# Antibody Fv variants against a Lactococcus lactis DUF7674 protein

The target is a DUF7674 domain-containing protein from Lactococcus lactis. Its binding site is mostly helical and mixes acidic side chains with aromatic and aliphatic patches.

Target sequence: MYYYSQAIKLLIDNFYELKEIYDDDEDYYIDLPYIFYESEFVPFIEKEIKENNINKLSSIFNFIEDLYINGDEKLKNLIGVSVIEALCLGPDFNYNMVHPYIGEVTKKEFDRMLNR

Starting Fv sequence: VH: QVQLVESGGGVVRPGRSLRLSCAASGFTVRHFNMNWVRQAPGKGLEWVAYIRGRSGDKYYRDSVKGRFTISRDDSKNTLYLQMNSLRTEDTAVYYCARLPSGLLALPNPELFESVWGLGTTVTVSS VL: DIVMTQSPLSLSVTPGEPASISCRSSQSLPEALASLTLDWYLQKPGHSPQLLIYLLSNRASGVPDRFSGSGSGTEYTLKISRVEAEDVGVYYCMQTLQATITFGQGTKLEIK

Modelled complex:
């Protein structure tokens, strides 16, 4: 079981690029995990989509699925609001760009947002 | 106290360049999406460009793409708009703005506020 | 590209009476996304714009409860239950989706 209090640590332990960003502005992010995920994780995902980095995208969406399966309710809410909704509102979002990488629980959340 | 102050407007001939500045105080520009919005005399609001907080991704309205460049200097907490190849239809008051960019469940109330400067006037005429 | 079309473009209202301003988008959005993309602004004469409503129906800080927002699909409405003299100005809807921000043309509200 993952807990909401671990949200920032879970992200930076899995993606070292985000650890560097967090460490540079820790005072701002330390109590703002929703903002950190939306402001840093989402642009990171969008960059990897644009560059078509298959291995990184698989790692990203496996992480997201793991949090949906094993996270507490607040952590699941964080992923839904700060990641899934934010991706759907992104300037170049296309469902087909993420479909190959998403797990079944993540797919249900995209389906809900997109009325699929 | 949260404030945005624009400068750099003026009167120029078509084809020339101007650089607008927007000094921010009371918040860190890097943490927010920042926008330029313009208003031609007697006309409505027209979005020009924004720079995404953190990543620095840049987005432009089609009519200025390739001519205008939004940027920021994080060490000076300042937003810029470089305007090249100016046309008479670019004549407007230019506002620097922090617009709402968050989602409803987020705990940060600053994401649901707007902050606008008083604007700086750009006049492009022959 | 999303185009936001406001109606009416001008509105003259007796103080104390209701007013309604509509905004139509050129593109229909899924319901969950539509509520996340629409804001309303007021620009009072001689002033910079100010936020009234964010995320479809949420009042910004300090905005009186006589202002309300609603809508779905392509149709969005700002309602003022009782117009007051300080409500004079130009009202704009604003939508964010697919790379750009789009304002409606504006609706000028005047007092009769």
């Amino acid at each position: 079981m993952y807990y909401y209090s671990q949200a920032i640590k879970l992200l930076i332990d899995n993606f070292y690029e985000l650890k560097e960003i967090y460490d540079d502005d820790e005072d701002y992010y330390i109590d703002l995990p929703y903002i950190f995920y939306e402001s840093e994780f989402v642009p990171f995902i969008e960059k990897e989509i644009k560059e078509n980095n298959i291995n990184k995208l698989s790692s990203i969406f496996n992480f997201i699925e793991d949090l949906y399966i094993n996270g507490d309710e607040k952590l699941k809410n964080l992923i839904g609001v700060s990641v899934i909704e934010a991706l759907c509102l992104g300037p170049d979002f296309n469902y087909n760009m993420v479909h190959p990488y998403i797990g079944e629980v993540t797919k249900k959340e995209f389906d809900r947002m997109l009325n699929r | 106290q949260v404030q945005l102050v624009e400068s750099g407007g003026g009167v120029v001939r078509p084809g020339r360049s101007l650089r607008l500045s927007c000094a921010a105080s009371g918040f860190t520009v890097r943490h927010f999406n920042m926008n330029w919005v313009r208003q031609a005399p007697g006309k409505g609001l027209e979005w020009v460009a924004y720079i995404r907080g953190r990543s620095g991704d840049k987005y432009y309205r089609d009519s200025v793409k390739g001519r205008f460049t939004i940027s920021r200097d994080d060490s000076k907490n300042t937003l810029y708009l470089q305007m090249n190849s100016l046309r008479t239809e670019d004549t407007a008051v230019y506002y620097c703005a922090r617009l709402p960019s968050g989602l409803l469940a987020l705990p940060n109330p600053e994401l649901f506020e707007s902050v606008w400067g008083l604007g700086t006037t750009v006049t492009v005429s022959s | 590209d999303i185009v936001m079309t406001q109606s009416p473009l001008s509105l003259s209202v007796t103080p104390g009476e209701p007013a309604s301003i509509s905004c139509r988008s050129s593109q229909s959005l899924p319901e969950a996304l539509a509520s996340l993309t629409l804001d309303w602004y007021l620009q009072k004469p001689g002033h910079s714009p100010q936020l009234l409503i964010y995320l479809l129906s949420n009042r910004a800080s300090g905005v009186p409860d006589r202002f309300s927002g609603s809508g779905s699909g392509t149709e969005y409405t700002l309602k003022i239950s009782r117009v007051e003299a300080e409500d004079v100005g130009v009202y704009y809807c604003m939508q964010t989706l697919q790379a750009t921000i789009t304002f409606g043309q504006g609706t000028k509200l005047e007092i009769k």

All structures and mutation effects are inferred from computational predictions, and none is measured. Binder residues carry the prefix H: (heavy chain) or L: (light chain), and target residues have none. Numbering is sequential along each chain and follows no antibody scheme. Each round mutates the baseline, the best design so far, which is initially the starting Fv.

## Round 1: H:H31->I

Set against the baseline, the H:H31->I variant shows far inferior predicted binding. In CDR-H1, H:H31 hydrogen-bonds to D25 and rests against D25 and Y28. Isoleucine has neither a polar group nor a ring, which may explain the loss, although the variant cannot be placed reliably on the target.

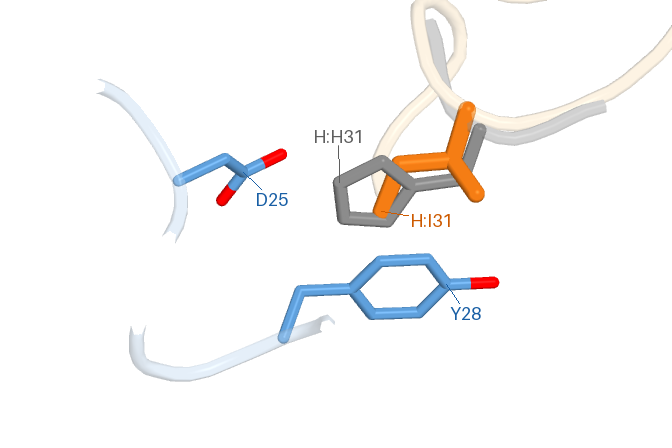
H:H31->I is overlaid on the baseline pose near D25 and Y28, with the old side chain gray, the new one orange and target residues blue. The close-ups each come from a single predicted structure, whose polar contacts are dashed; a bond that most other predictions lack is treated as absent in the text.

## Round 2: H:H31->M and H:R54->N

Relative to the baseline, H:H31->M with H:R54->N makes the predicted interaction weaker. In CDR-H2, H:R54 forms salt bridges with D25 and E40. The new contacts are uncertain, but asparagine lacks the charge and methionine lacks histidine's hydrogen-bond donor, so either mutation could be responsible.

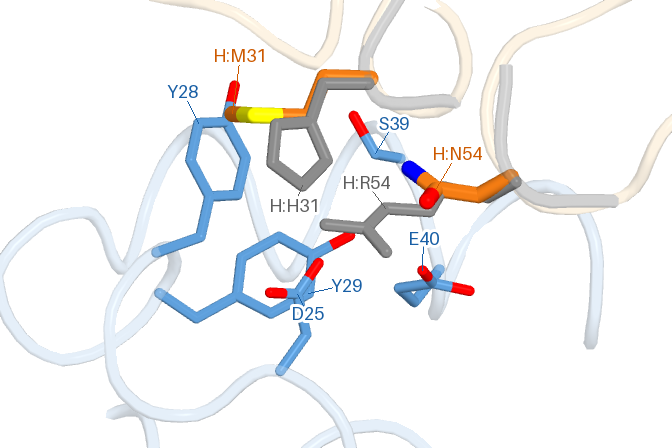
H:R54->N and H:H31->M are overlaid on the baseline pose near D25, Y28 and E40.

## Round 3: H:Y59->F and L:L36->V

The computed consequence of H:Y59->F with L:L36->V is weakened binding. H:Y59 in CDR-H2 lies against P91, while L:L36 in CDR-L1 contacts E85 and L89. The mutations remove a hydroxyl and shorten a nonpolar side chain. No dependable pose emerges, and their effects cannot be separated.

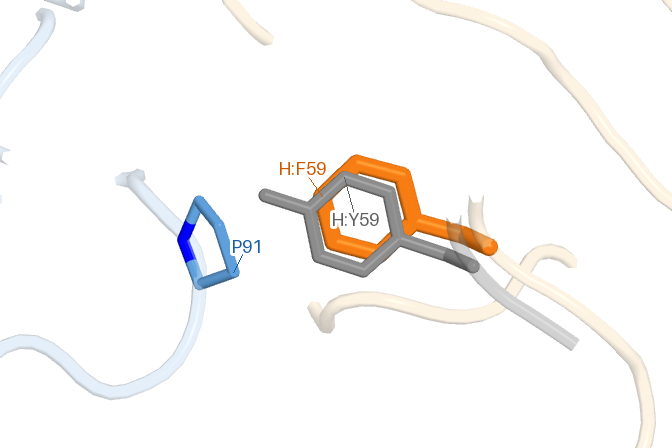
H:Y59->F is shown beside P91.

## Round 4: H:R54->L

According to the prediction, the H:R54->L variant binds worse than the baseline. Its placement is unresolved, but leucine cannot pair with the carboxylates of D25 and E40 as arginine does. As a lone mutation, it suggests that this acidic patch prefers a positive charge.

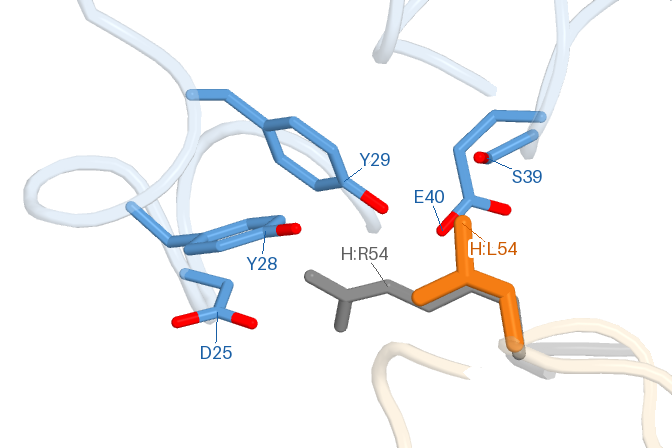
H:R54->L is superimposed on the baseline pose near D25, Y29 and E40.

## Round 5: H:R52->N and L:Q98->H

In the variant with H:R52->N and L:Q98->H, modelled recognition of the target is poorer. H:R52 in CDR-H2 forms a salt bridge with E46, whereas L:Q98 in CDR-L3 only grazes L89, G90 and P91. Losing the charge pair is a plausible cause, but neither mutation is tested alone and the variant's pose is uncertain.

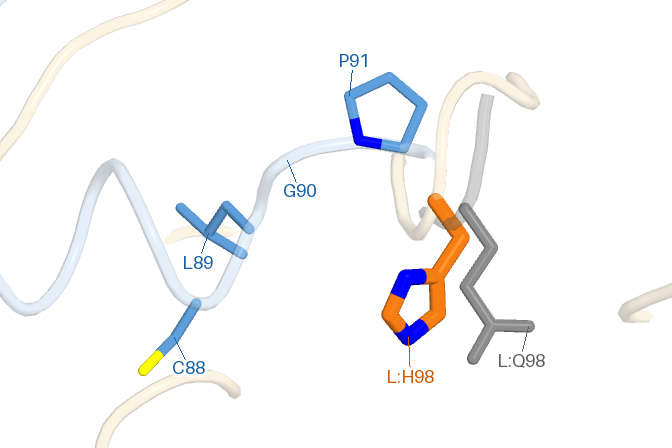
L:Q98->H is shown with C88, L89, G90 and P91.

## Round 6: H:L103->R

Incorporating H:L103->R is expected to boost affinity greatly. In CDR-H3, leucine sits against V81, E85, A86 and L89. Arginine instead forms salt bridges with E38 and E85 and hydrogen-bonds to the V81 backbone, probably satisfying polar groups that leucine leaves unpaired. Elsewhere, H:R30 gains a salt bridge with D25. This variant replaces the starting Fv as the baseline.

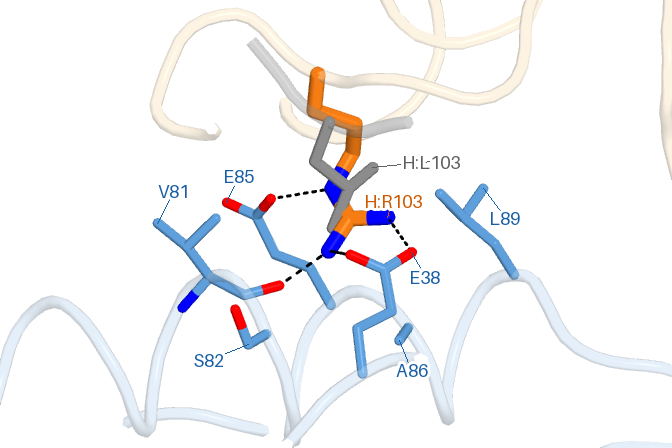
H:L103->R is shown among E38, V81, E85 and L89.

## Round 7: H:L106->K and L:Q98->G

Compared with the baseline, the variant with H:L106->K and L:Q98->G is about equal in predicted binding. H:L106 in CDR-H3 contacts Y34 and I35; lysine keeps Y34 and forms a salt bridge with E38. L:G98 replaces glutamine's glancing contacts with a backbone-to-backbone hydrogen bond to L89. However, H:R103 loses its bond to V81, perhaps offsetting these gains. Neither mutation is kept.

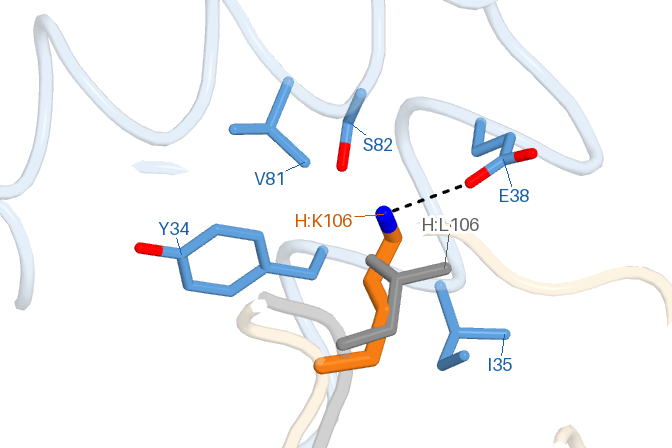
H:L106->K is shown near Y34, I35 and E38.

## Round 8: H:H31->Y and H:S55->T

Relative to the baseline, H:H31->Y with H:S55->T makes the modelled interaction much weaker. H:H31 engages D25 and Y28, and H:S55 in CDR-H2 touches P43. Both replacements are bulkier and might fit less well, but no reliable pose is available to confirm this.

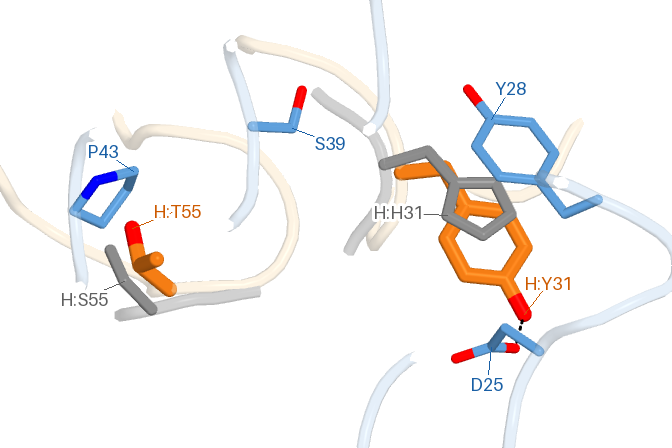
H:H31->Y and H:S55->T are shown with D25, Y28, S39 and P43.

## Round 9: H:F32->H

The predicted consequence of H:F32->H is preserved binding. Neither side chain at this CDR-H1 position contacts the target consistently, which probably explains the tolerance. L:Q98 gains a backbone hydrogen bond with L89 without evident benefit, and the baseline stays unchanged.

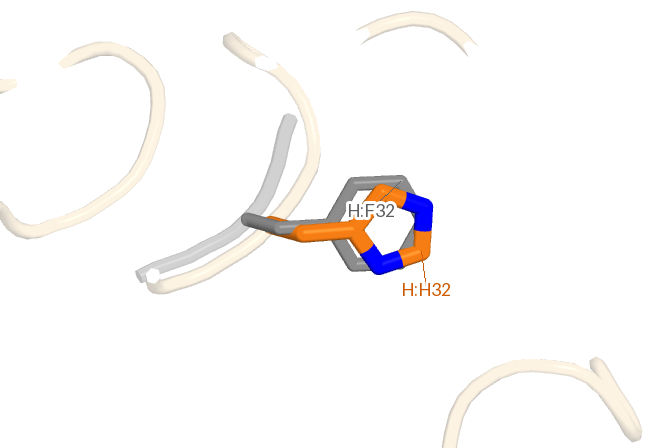
H:F32->H is shown with no target residue close enough to draw.

## Round 10: H:P100->G and H:N108->Y

According to the prediction, the variant with H:P100->G and H:N108->Y binds better than the baseline. Both sites lie in CDR-H3, and neither H:P100 nor its replacement makes lasting target contact. Where H:N108 meets only I35, tyrosine covers L32, Y34 and I35 and hydrogen-bonds to the Y34 backbone.

H:R103 also gains packing against E85 and L89, and H:L104 against Y34, while H:R52 and H:S55 ease away from P43, and H:A105 from V81. Broader coverage of the nonpolar patch plausibly helps, although glycine may contribute by relaxing the loop. Both mutations enter the baseline.

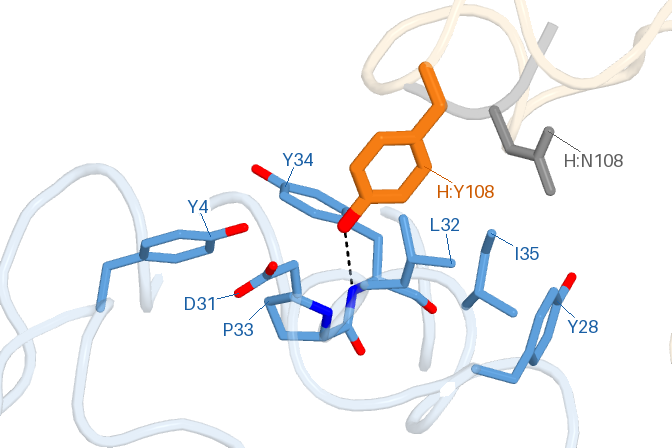
H:N108->Y is shown beside L32, Y34 and I35.

## Round 11: H:R54->W

In the H:R54->W variant, computed recognition of the target is far poorer. The baseline arginine contacts I21 and forms salt bridges with D24, D25 and E40. Tryptophan lies against D25, Y28, Y29, S39 and E40 and hydrogen-bonds to Y29, while H:H31 loses its hold on D25. Broad contact apparently cannot replace charge pairing here, consistent with rounds 2 and 4.

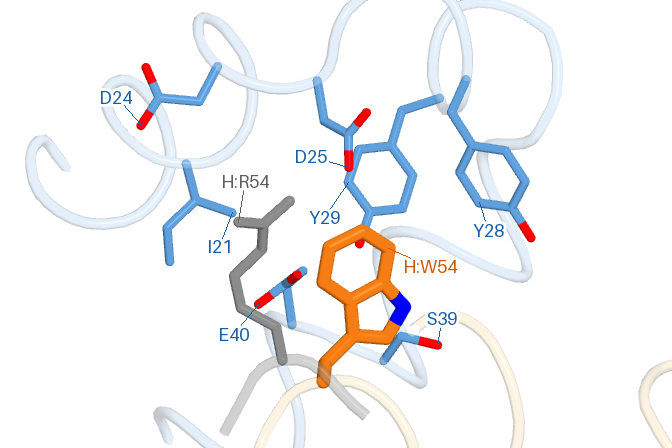
H:R54->W is shown among D24, D25, Y28, Y29 and E40.

## Round 12: H:S55->G and L:T37->Y

Incorporating H:S55->G with L:T37->Y is expected to reduce affinity sharply. Glycine gives up serine's faint contact with P43. L:T37 in CDR-L1 only brushes L89, whereas tyrosine presses against it and hydrogen-bonds to E85. H:R103 shifts its packing from L89 to V81, and packing is lost between H:H31 and D25 and between H:R54 and I21. These wider shifts may outweigh the local gain, but the contacts do not clearly explain so large a drop.

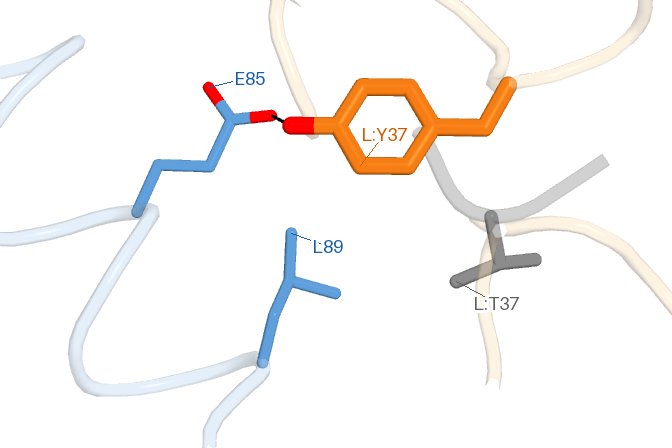
L:T37->Y is shown with E85 and L89.

## Round 13: H:L104->A and H:P107->L

Set against the baseline, the variant with H:L104->A and H:P107->L shows superior predicted binding. In CDR-H3, H:L104 contacts Y34, I35 and E38, while alanine merely skims I35 and E38. H:L107 rests on Y34, as the proline does. H:R103 gains packing against V81 but loses its E38 salt bridge, its V81 hydrogen bond and its packing against E85. The contacts do not explain the improvement; a better-seated loop is one possibility. Both mutations are carried forward.

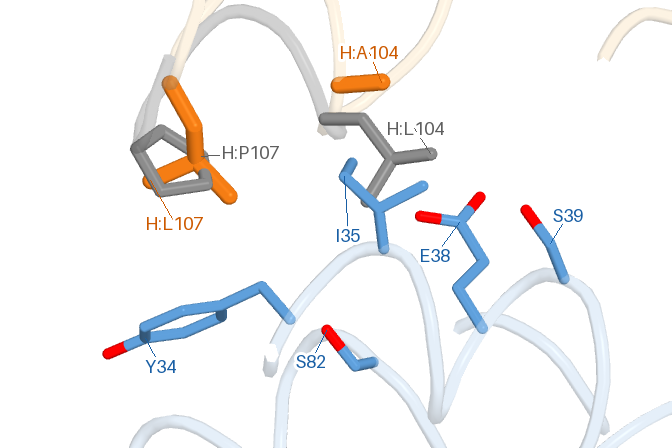
H:L104->A and H:P107->L are shown near Y34, I35 and E38.

## Round 14: H:R30->K

Relative to the baseline, H:R30->K makes the predicted interaction neither stronger nor weaker. This CDR-H1 arginine forms a salt bridge with D25, whereas lysine scarcely reaches D24 and D25. The bridge thus seems dispensable, at least while a positive charge remains nearby. The baseline keeps arginine.

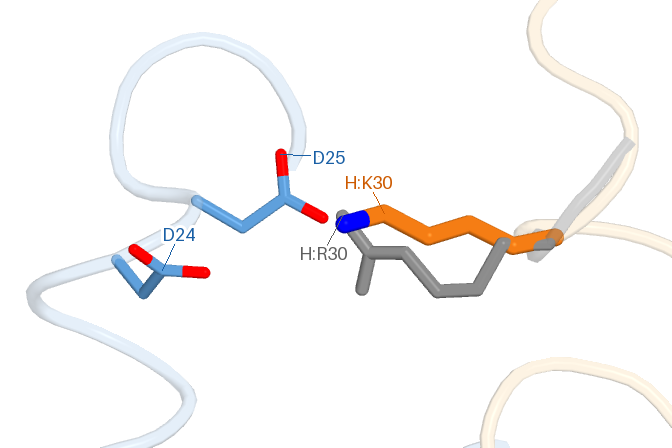
H:R30->K is shown beside D24 and D25.

## Round 15: H:H31->Y

The modelled consequence of H:H31->Y alone is weakened binding. Tyrosine retains histidine's hydrogen bond to D25 and its packing against D25 and Y28, so the local contacts offer no explanation. H:R54 loses contact with I21, suggesting that the larger ring may disturb its neighbors. Histidine stays.

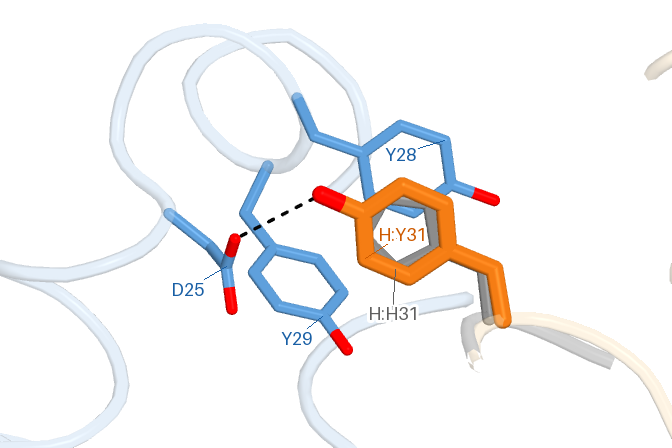
H:H31->Y is shown with D25, Y28 and Y29.

## Final design and target preferences

The best design is the round 13 variant, which carries H:P100->G, H:L103->R, H:L104->A, H:P107->L and H:N108->Y. Its interface is modelled with confidence, and its predicted binding is far better than that of the starting Fv.

Final Fv sequence: VH: QVQLVESGGGVVRPGRSLRLSCAASGFTVRHFNMNWVRQAPGKGLEWVAYIRGRSGDKYYRDSVKGRFTISRDDSKNTLYLQMNSLRTEDTAVYYCARLGSGRAALLYPELFESVWGLGTTVTVSS VL: DIVMTQSPLSLSVTPGEPASISCRSSQSLPEALASLTLDWYLQKPGHSPQLLIYLLSNRASGVPDRFSGSGSGTEYTLKISRVEAEDVGVYYCMQTLQATITFGQGTKLEIK

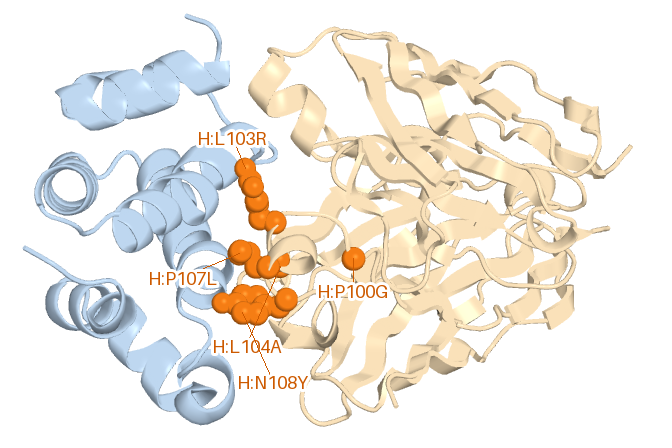
The final complex shows the target in pale blue, the binder in pale orange and the side chains that differ from the start as orange spheres.

The predictions favor arginines facing the target's acidic residues: H:R103 at E85, H:R54 at E40 and, less certainly, H:R52 at E46. They also favor histidine at H:31, against D25 and Y28, over every replacement tried.

Nonpolar and aromatic side chains carry most of the remaining interface. H:L107, H:Y108, H:L111 and H:F112 cover the patch formed by L32, Y34 and I35, although the first two are supported only by paired mutations that also place small residues at H:104 and H:100. L:L33 and L:L36 cover L89, and H:Y59 meets P91.

The predictions disfavor neutral replacements at H:54, even a large one with extensive contact, and aliphatic or larger aromatic residues at H:31. Overall, they favor matching the acidic patches with positive charge and covering the nonpolar ones without displacing the contacts around D25.